User: What surface does the binder cover on this MaoC domain protein dehydratase from Alphaproteobacteria?

The target sequence is MAGREGPQEIGRFTFTQEEIARFAGAFDPQPFHVDAAAAAASPFGGLVASGWHTACVWMGLFVRANGAVDGLPADHPAVLSPVGVGFGMSDLKWLAPVRAGDTLTFFTEVLEARPSGSRPGWTIFHRRNSARREDGTEVLTFELKHMAPDGPL

The starting minibinder is SLEDLSIEELRTLAFRYMARYLRSQFGDDYLGGMSIEEYRKSNSTPSLFYRMMLSTYSREELIERIEYDKAKS

Predicted complex (target, then binder):
């Protein structure tokens, strides 16, 4: 039986200028996230994605990939439900800017998994999560505690 | 019929199914005692985060999620 070690890739996403401006226009409308001319005049020198955009892409990829990462089939109830049972995010850091055209690779690493005492048939997970640009630069790190149903057994 | 909805309508519908699931699993306290519509419109951090997350989904991903959640209800 092969064991998993270290961070596991859960997917990739390309941050286009259109997507950066659209997300930030709704949720984080700072000039350097939404307006190319304002961004060019800013210390960033060009449009940059909201840090929240990167965290949300991680979560969406995680929900869709969760079964494959944890060895569960894609149609398993835990794959379909994990996004809705978070106990909290901690140590959230945006370590480098994400620019229009950047493709990030996203990761999760299980640090701990234990049966829930309060909800039989569920597991409590503690994860370290991250994203990197193609050049290897880490741009996002955070930890997540969440609960998900056990396998279909 | 889902193919006829705007992407904003799909995001709203996906949010509602997700909130219903959470309430069914963890009770009204999980939503702070709010109705699903009150929760969706609230400034609570989890509600905002879910709306932000769903905004990164493609139209196809939203439809797939909605259909899957409907089949579970």
């Amino acid at each position: 039986m092969a064991g998993r070690e270290g961070p596991q890739e859960i997917g990739r996403f390309t941050f286009t200028q259109e997507e950066i401006a659209r997300f930030a226009g709704a949720f984080d409308p700072q000039p350097f996230h939404v307006d190319a001319a304002a961004a060019a005049a800013s210390p960033f020198g060009g449009l940059v994605a909201s840090g929240w955009h990167t965290a949300c892409v991680w979560m969406g990829l995680f929900v869709r990939a969760n079964g494959a990462v944890d060895g569960l089939p894609a149609d398993h109830p835990a794959v379909l439900s994990p996004v809705g049972v978070g106990f909290g995010m901690s140590d959230l850091k945006w370590l480098a800017p994400v620019r229009a055209g950047d493709t990030l690779t996203f990761f999760t690493e299980v640090l701990e998994a234990r049966p829930s005492g309060s909800r039989p048939g569920w597991t409590i997970f503690h994860r370290r999560n991250s994203a990197r640009r193609e050049d290897g630069t880490e741009v996002l790190t955070f930890e997540l505690k969440h609960m998900a149903p056990d396998g279909p057994l | 019929s889902l193919e006829d909805l705007s992407i904003e309508e799909l995001r709203t519908l996906a949010f509602r199914y997700m909130a219903r699931y959470l309430r069914s699993q963890f009770g009204d306290d999980y939503l702070g005692g709010m109705s699903i519509e009150e929760y969706r419109k609230s400034n609570s951090t989890p509600s905002l985060f879910y709306r932000m997350m769903l905004s990164t989904y493609s139209r196809e991903e939203l439809i797939e999620r909605i259909e899957y959640d409907k089949a579970k209800s």

Advisor: It covers a largely nonpolar helical patch, including the target's Phe23, Phe27, Cys56 and Met59, flanked by Arg22 and Arg64. Binder helix 3 lies there, while helices 1 and 4 reach neighbouring loops. All structures and binding effects here are computed, not measured.

User: What does Y57W do to the binder?

Advisor: It is predicted to stabilize the complex greatly. In the loop after helix 3, Tyr57 rests on the target's Gly60; tryptophan also reaches Val63 and Arg64. The broader ring probably covers more of the surface that glycine leaves open. This becomes the best design so far.

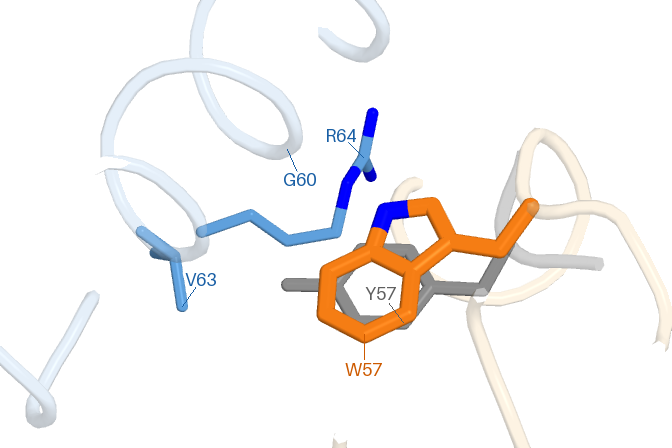
Y57W beside Gly60, Val63 and Arg64, with the old side chain gray, the new orange and target residues blue. Dashes in these pictures mark polar contacts in a single prediction; a bond that most other predictions lack is treated as absent in the text.

User: And F49W, in helix 3?

Advisor: The modelled interface improves, so the replacement stays. Both rings touch the target's Cys56 and Met59, but as the pose shifts, tryptophan trades Phe87 for Trp52, Ala55 and Met89. It seems to fill this hydrophobic site more fully.

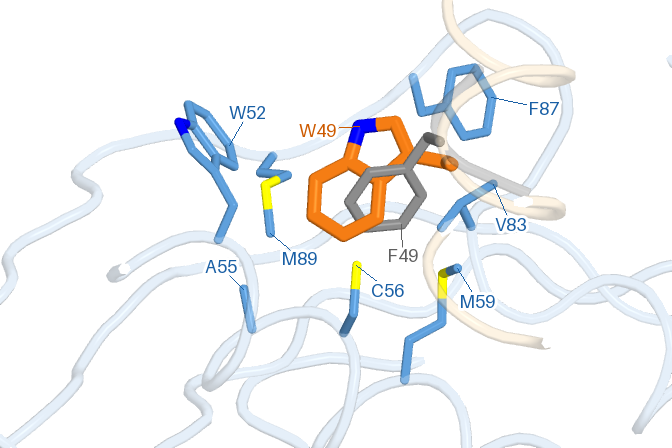
F49W among target Trp52, Ala55, Cys56, Met59 and Met89.

User: How does Y30F+S55A fare?

Advisor: It ranks worse and is dropped. Binder loop residue 30 leaves the target's Val85 and only grazes Gly84. Ala55 still touches the target's Phe27 but lacks serine's backbone hydrogen bond to Arg22. Either loss could be responsible.

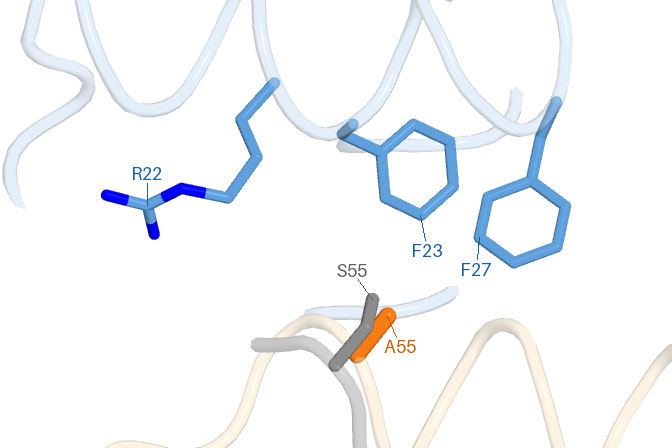
S55A near target Arg22, Phe23 and Phe27.

User: What about Y50Q?

Advisor: Predicted binding is sharply reduced. Tyr50, in helix 3, hydrogen-bonds to the target's Leu80 backbone, while glutamine holds no lasting contact. The pose moves, and binder Trp49 loses the target's Ala55. Tyrosine stays, its rigid ring probably supplying the necessary reach.

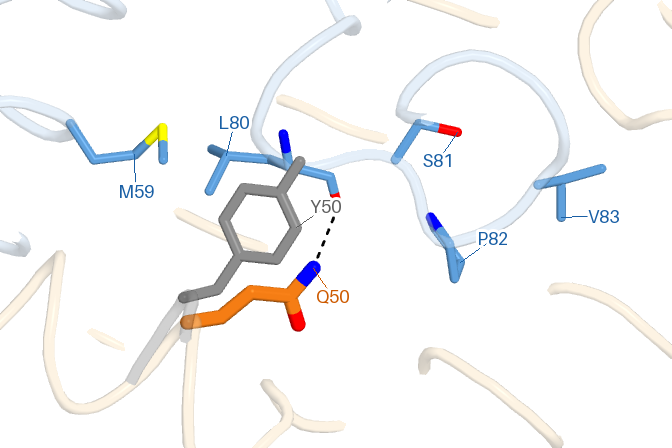
Y50Q with target Met59 and the Leu80 to Val83 loop.

User: What happens with Y21R+Q25V, in helix 1?

Advisor: The pair is computed to be favorable and is carried forward. Arg21 keeps the target's Pro77 and adds Leu80, which binder Leu22 now touches too. Val25 retains the backbone hydrogen bond to the target's Arg119 and gains Pro77, Trp122 and Leu153. Added nonpolar contact may explain the gain, though neither replacement is isolated.

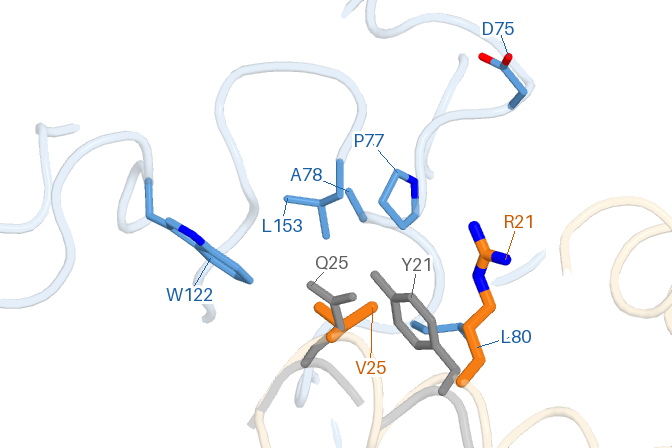
Y21R+Q25V near target Pro77, Leu80, Trp122 and Leu153.

User: And L22F+Y68D?

Advisor: The modelled interface deteriorates badly, so neither is kept. Leu22 lies against the target's Leu80, whereas phenylalanine only brushes Ser81. In helix 4, aspartate loses Tyr68's hydrogen bonds to the target's Ala74 and Asp75 backbone, and Asp75 might repel it.

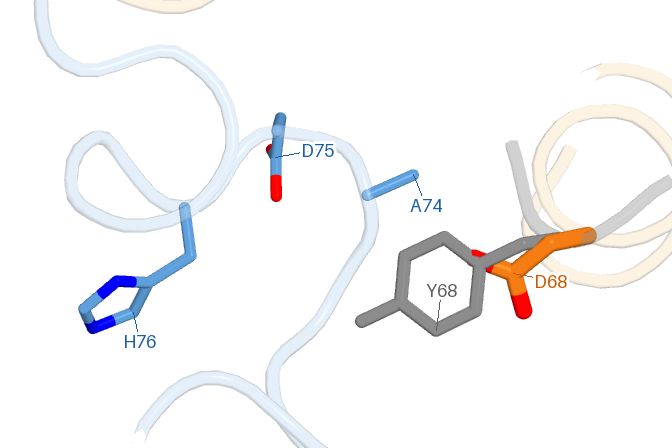
Y68D beside target Ala74, Asp75 and His76.

User: What does F26Q do in helix 1?

Advisor: It is predicted to destabilize the complex, so Phe26 remains. The ring sits against the target's Ser81, Pro82 and Trp122; glutamine merely skims Phe87 and Arg119. A polar amide seems a poor substitute beside Trp122.

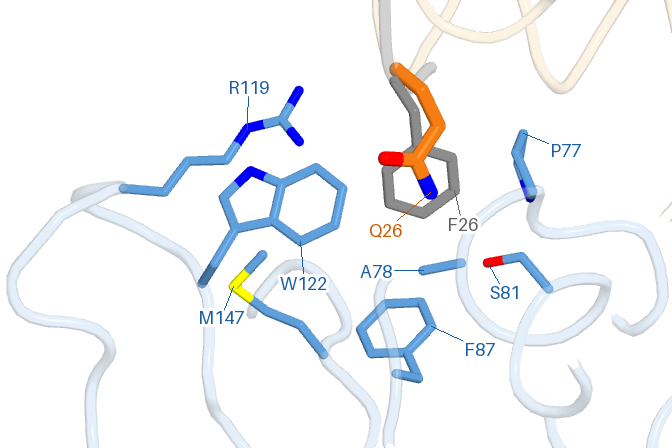
F26Q near target Ser81, Phe87, Arg119 and Trp122.

User: And F26M?

Advisor: Predicted binding is essentially unchanged. In a shifted pose, methionine keeps the target's Trp122 and makes a backbone hydrogen bond to Arg119, although binder Leu22 and Arg65 lose the target's Leu80. A flexible hydrophobic chain apparently suffices, but the best design so far retains Phe26.

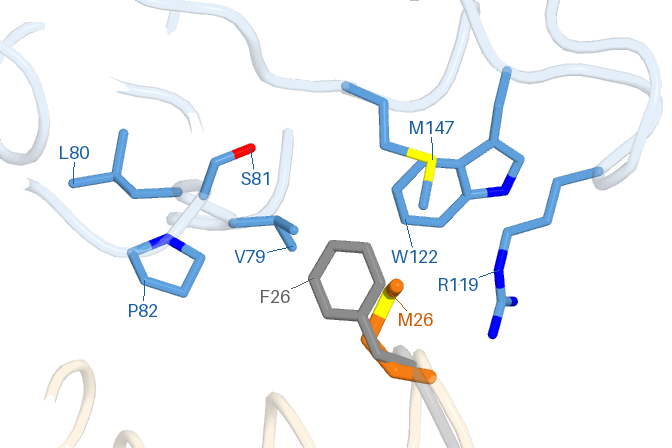
F26M near target Ser81, Pro82, Arg119 and Trp122.

User: How about Y30V+P46S?

Advisor: This design ranks better and becomes the best so far. Val30 gives up tyrosine's contact with the target's Pro82 and scarcely meets Ser81 and Val83. In helix 3, Pro46 only grazes the target's Phe87, while serine settles against Pro82. Binder Arg65 gains a hydrogen bond to the target's Val63 backbone, but Val25 loses its bond to Arg119. These exchanges do not clearly explain the gain.

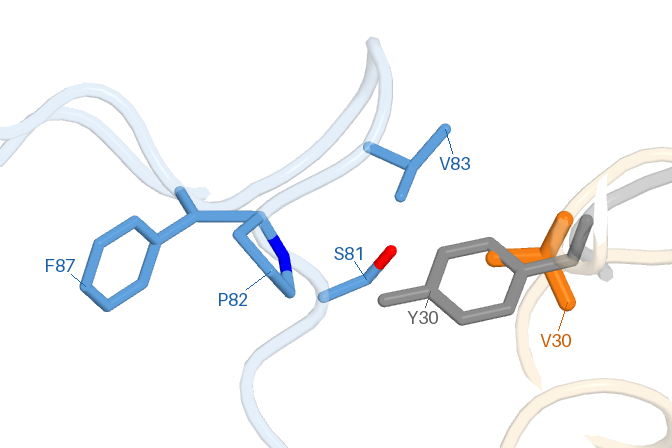
Y30V beside target Ser81, Pro82 and Val83.

User: What does M52I do?

Advisor: It is computed to be highly unfavorable, with no reliable pose. Binder Met52, in helix 3, nestles against the target's Phe23, Phe27 and Cys56, and it stays. Isoleucine's shorter, branched shape may fit poorly there.

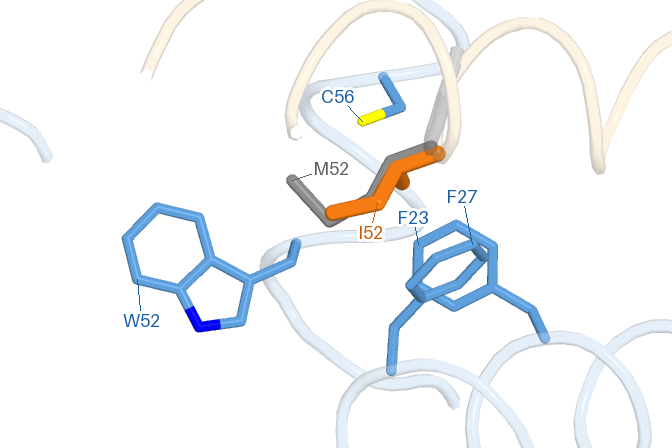
M52I laid onto the earlier pose, with target Phe23, Phe27, Trp52 and Cys56.

User: And W49I+S55E?

Advisor: Predicted binding is greatly reduced, and both are discarded. Glu55 adds a salt bridge to the target's Arg22, but Ile49 exchanges tryptophan's extensive contacts for Met59 and Val85 alone. Binder Tyr50 also loses its hydrogen bond. Underfilling the tryptophan site is plausible, though glutamate's own effect is unknown.

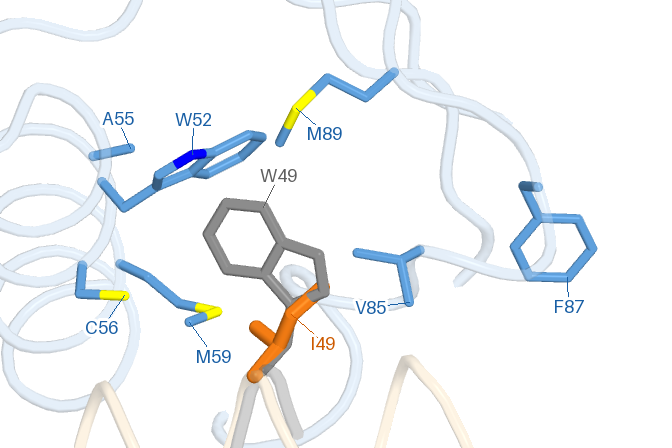
W49I among target Trp52, Cys56, Met59, Val85 and Met89.

User: What about R21K+E61Y?

Advisor: It ranks far worse and is set aside. Lys21 loses arginine's hold on the target's Pro77 and Val79. In helix 4, Tyr61 still touches the target's Arg64 but cannot form glutamate's salt bridge. Both changes may contribute.

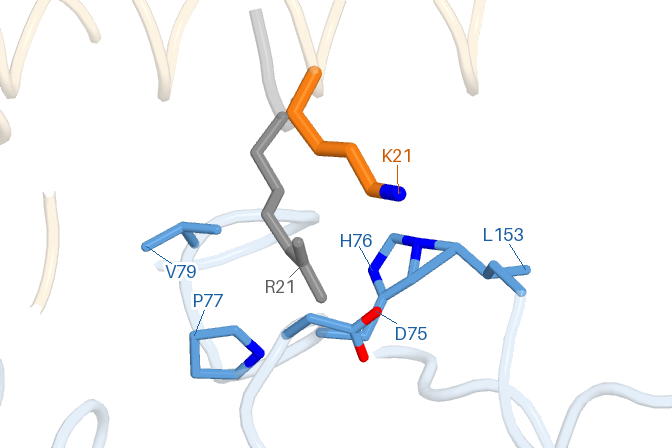
R21K near target Asp75, Pro77, Val79 and Leu153.

User: How does M52R fare?

Advisor: It is predicted to destabilize the complex severely, leaving no dependable pose, so methionine remains. Arginine would put a charge among the target's Phe23, Phe27 and Cys56, where burial is probably costly.

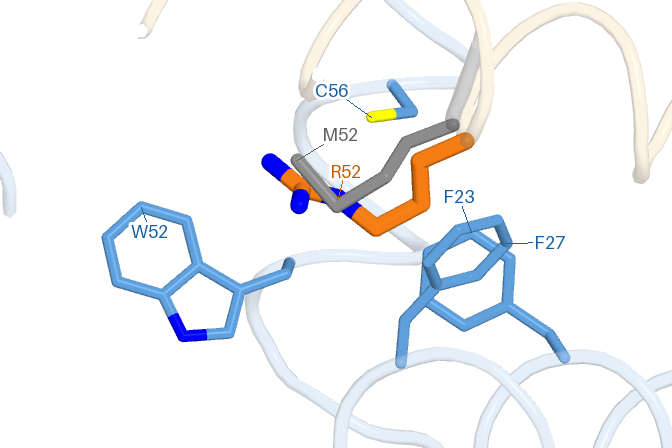
M52R overlaid on the earlier pose, with target Phe23, Phe27 and Cys56.

User: And F26L+E61L?

Advisor: The modelled interface deteriorates steeply, and neither is adopted. Leu26 keeps the target's Trp122 but loses Ser81, Val85 and the backbone bond to Arg119. Leu61 touches the target's Arg64 without pairing with its charge. Their effects cannot be separated.

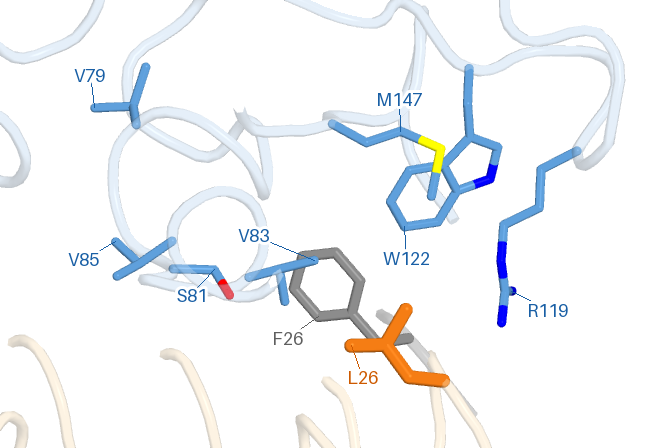
F26L near target Ser81, Val85, Arg119 and Trp122.

User: What does E61K do alone?

Advisor: It is computed to be strongly unfavorable, and no trustworthy pose emerges. Lysine would replace the salt bridge to the target's Arg64 with like charges. Together with the tyrosine and leucine designs, this suggests that the acid matters. Glu61 stays.

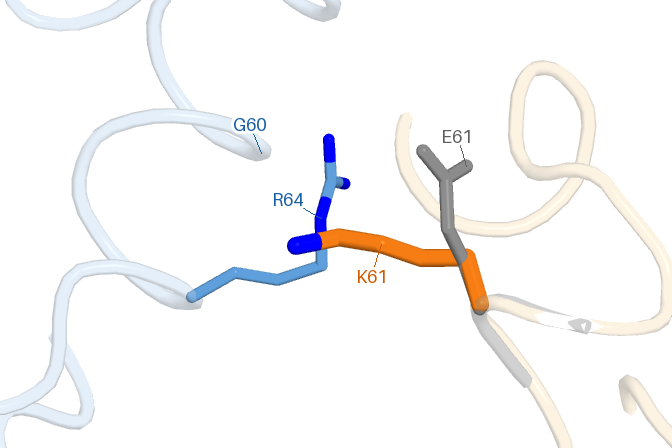
E61K placed on the earlier pose, beside target Gly60 and Arg64.

User: And T56M?

Advisor: The design ranks much worse, with its placement uncertain, and is dropped. Binder Thr56, in helix 3, fits against the target's Phe23 and Val57, where there may be no room for a longer chain.

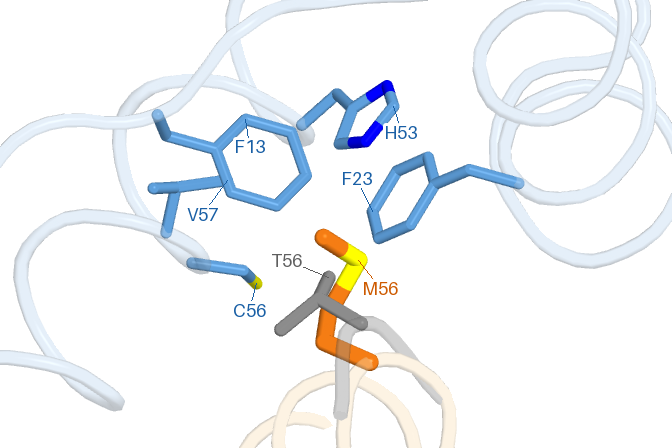
T56M on the earlier pose, near target Phe23, His53 and Val57.

User: What happens with F26L+Y50K?

Advisor: Predicted binding is heavily reduced, so both aromatic residues remain. Leu26 holds the target's Trp122 and Arg119 but loses Ser81 and Val85. Lys50 only brushes the target's Ser81, giving up tyrosine's contacts with Met59, Pro82 and the Leu80 backbone. That echoes Y50Q, though leucine may share responsibility.

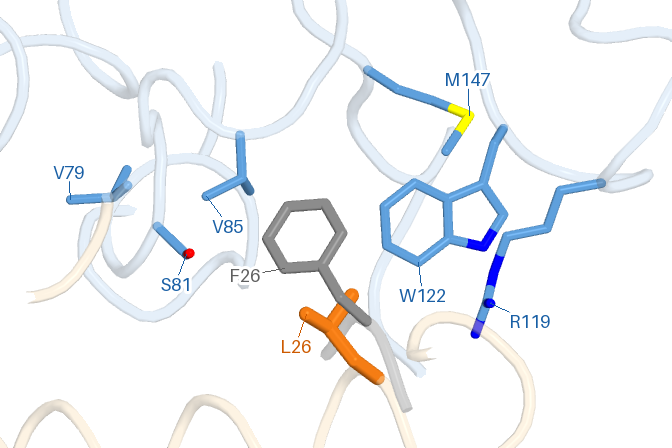
F26L with target Val79, Ser81, Val85, Arg119 and Trp122.

User: How about M52L?

Advisor: It too is computed to be very unfavorable, yields no reliable pose and is discarded. Since neither leucine nor isoleucine substitutes, the space by the target's Phe23, Phe27 and Cys56 seems to need methionine's slender, flexible shape as well as its hydrophobicity.

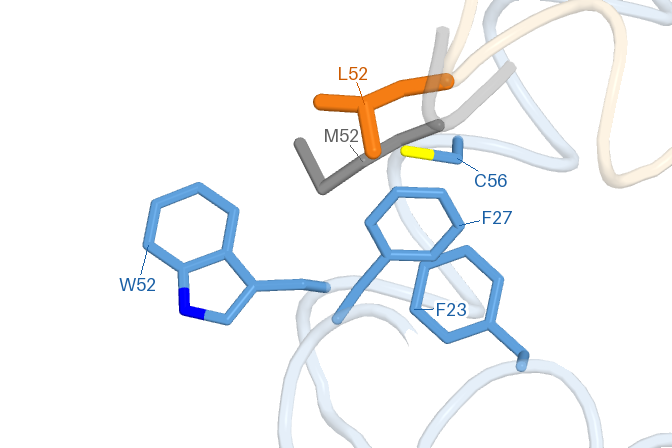
M52L overlaid on the earlier pose, with target Phe23, Phe27 and Cys56.

User: And Y50L+M53W?

Advisor: The modelled interface deteriorates greatly, and neither is kept. Leu50 loses tyrosine's contacts and finds no stable replacement. Trp53 touches the target's Met59, Gly60 and Val63 as methionine does, but binder residues 52, 56 and 57 each lose contact with part of that helix. Crowding may compound the loss of tyrosine.

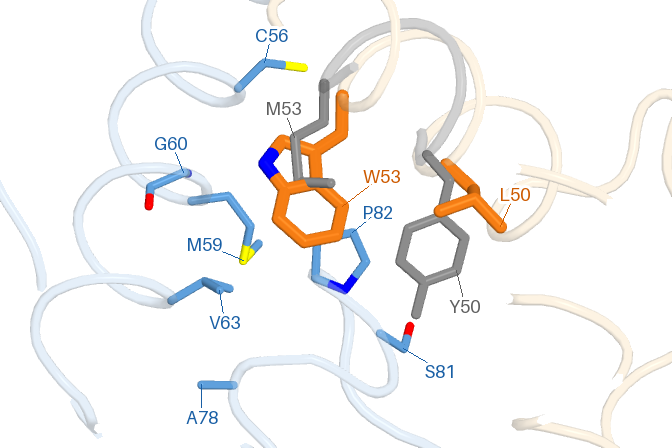
Y50L+M53W near target Met59, Gly60, Val63 and Pro82.

User: Which design is best overall, and what does this target want?

Advisor: The best combines Y57W, F49W, Y21R+Q25V and Y30V+P46S. It ranks far better than the start, with a confidently predicted interface.

Its sequence is SLEDLSIEELRTLAFRYMARRLRSVFGDDVLGGMSIEEYRKSNSTSSLWYRMMLSTWSREELIERIEYDKAKS

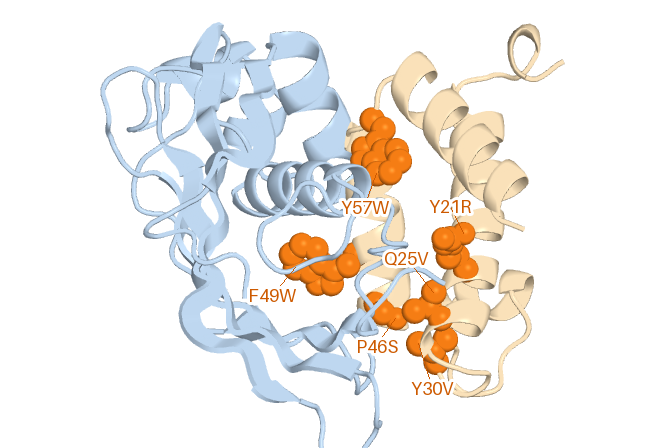
The final complex, with the target pale blue, the binder pale orange and changed side chains as orange spheres.

The predictions favor a hydrophobic core on and just after binder helix 3: tryptophan at 49 by the target's Trp52 and Met89, tryptophan at 57 over Gly60, methionine at 52 against Phe23 and Phe27, and compact threonine at 56. Around it, they favor binder Tyr50 reaching the target's Leu80 backbone, binder Glu61 pairing with the target's Arg64, and phenylalanine or methionine at 26 against Trp122. Binder Arg21 with Val25, and Val30 with Ser46, are supported only as pairs. The predictions argue against branching or charge at 52, a longer chain at 56, glutamine at 26, losing tyrosine at 50, and a positive charge at 61.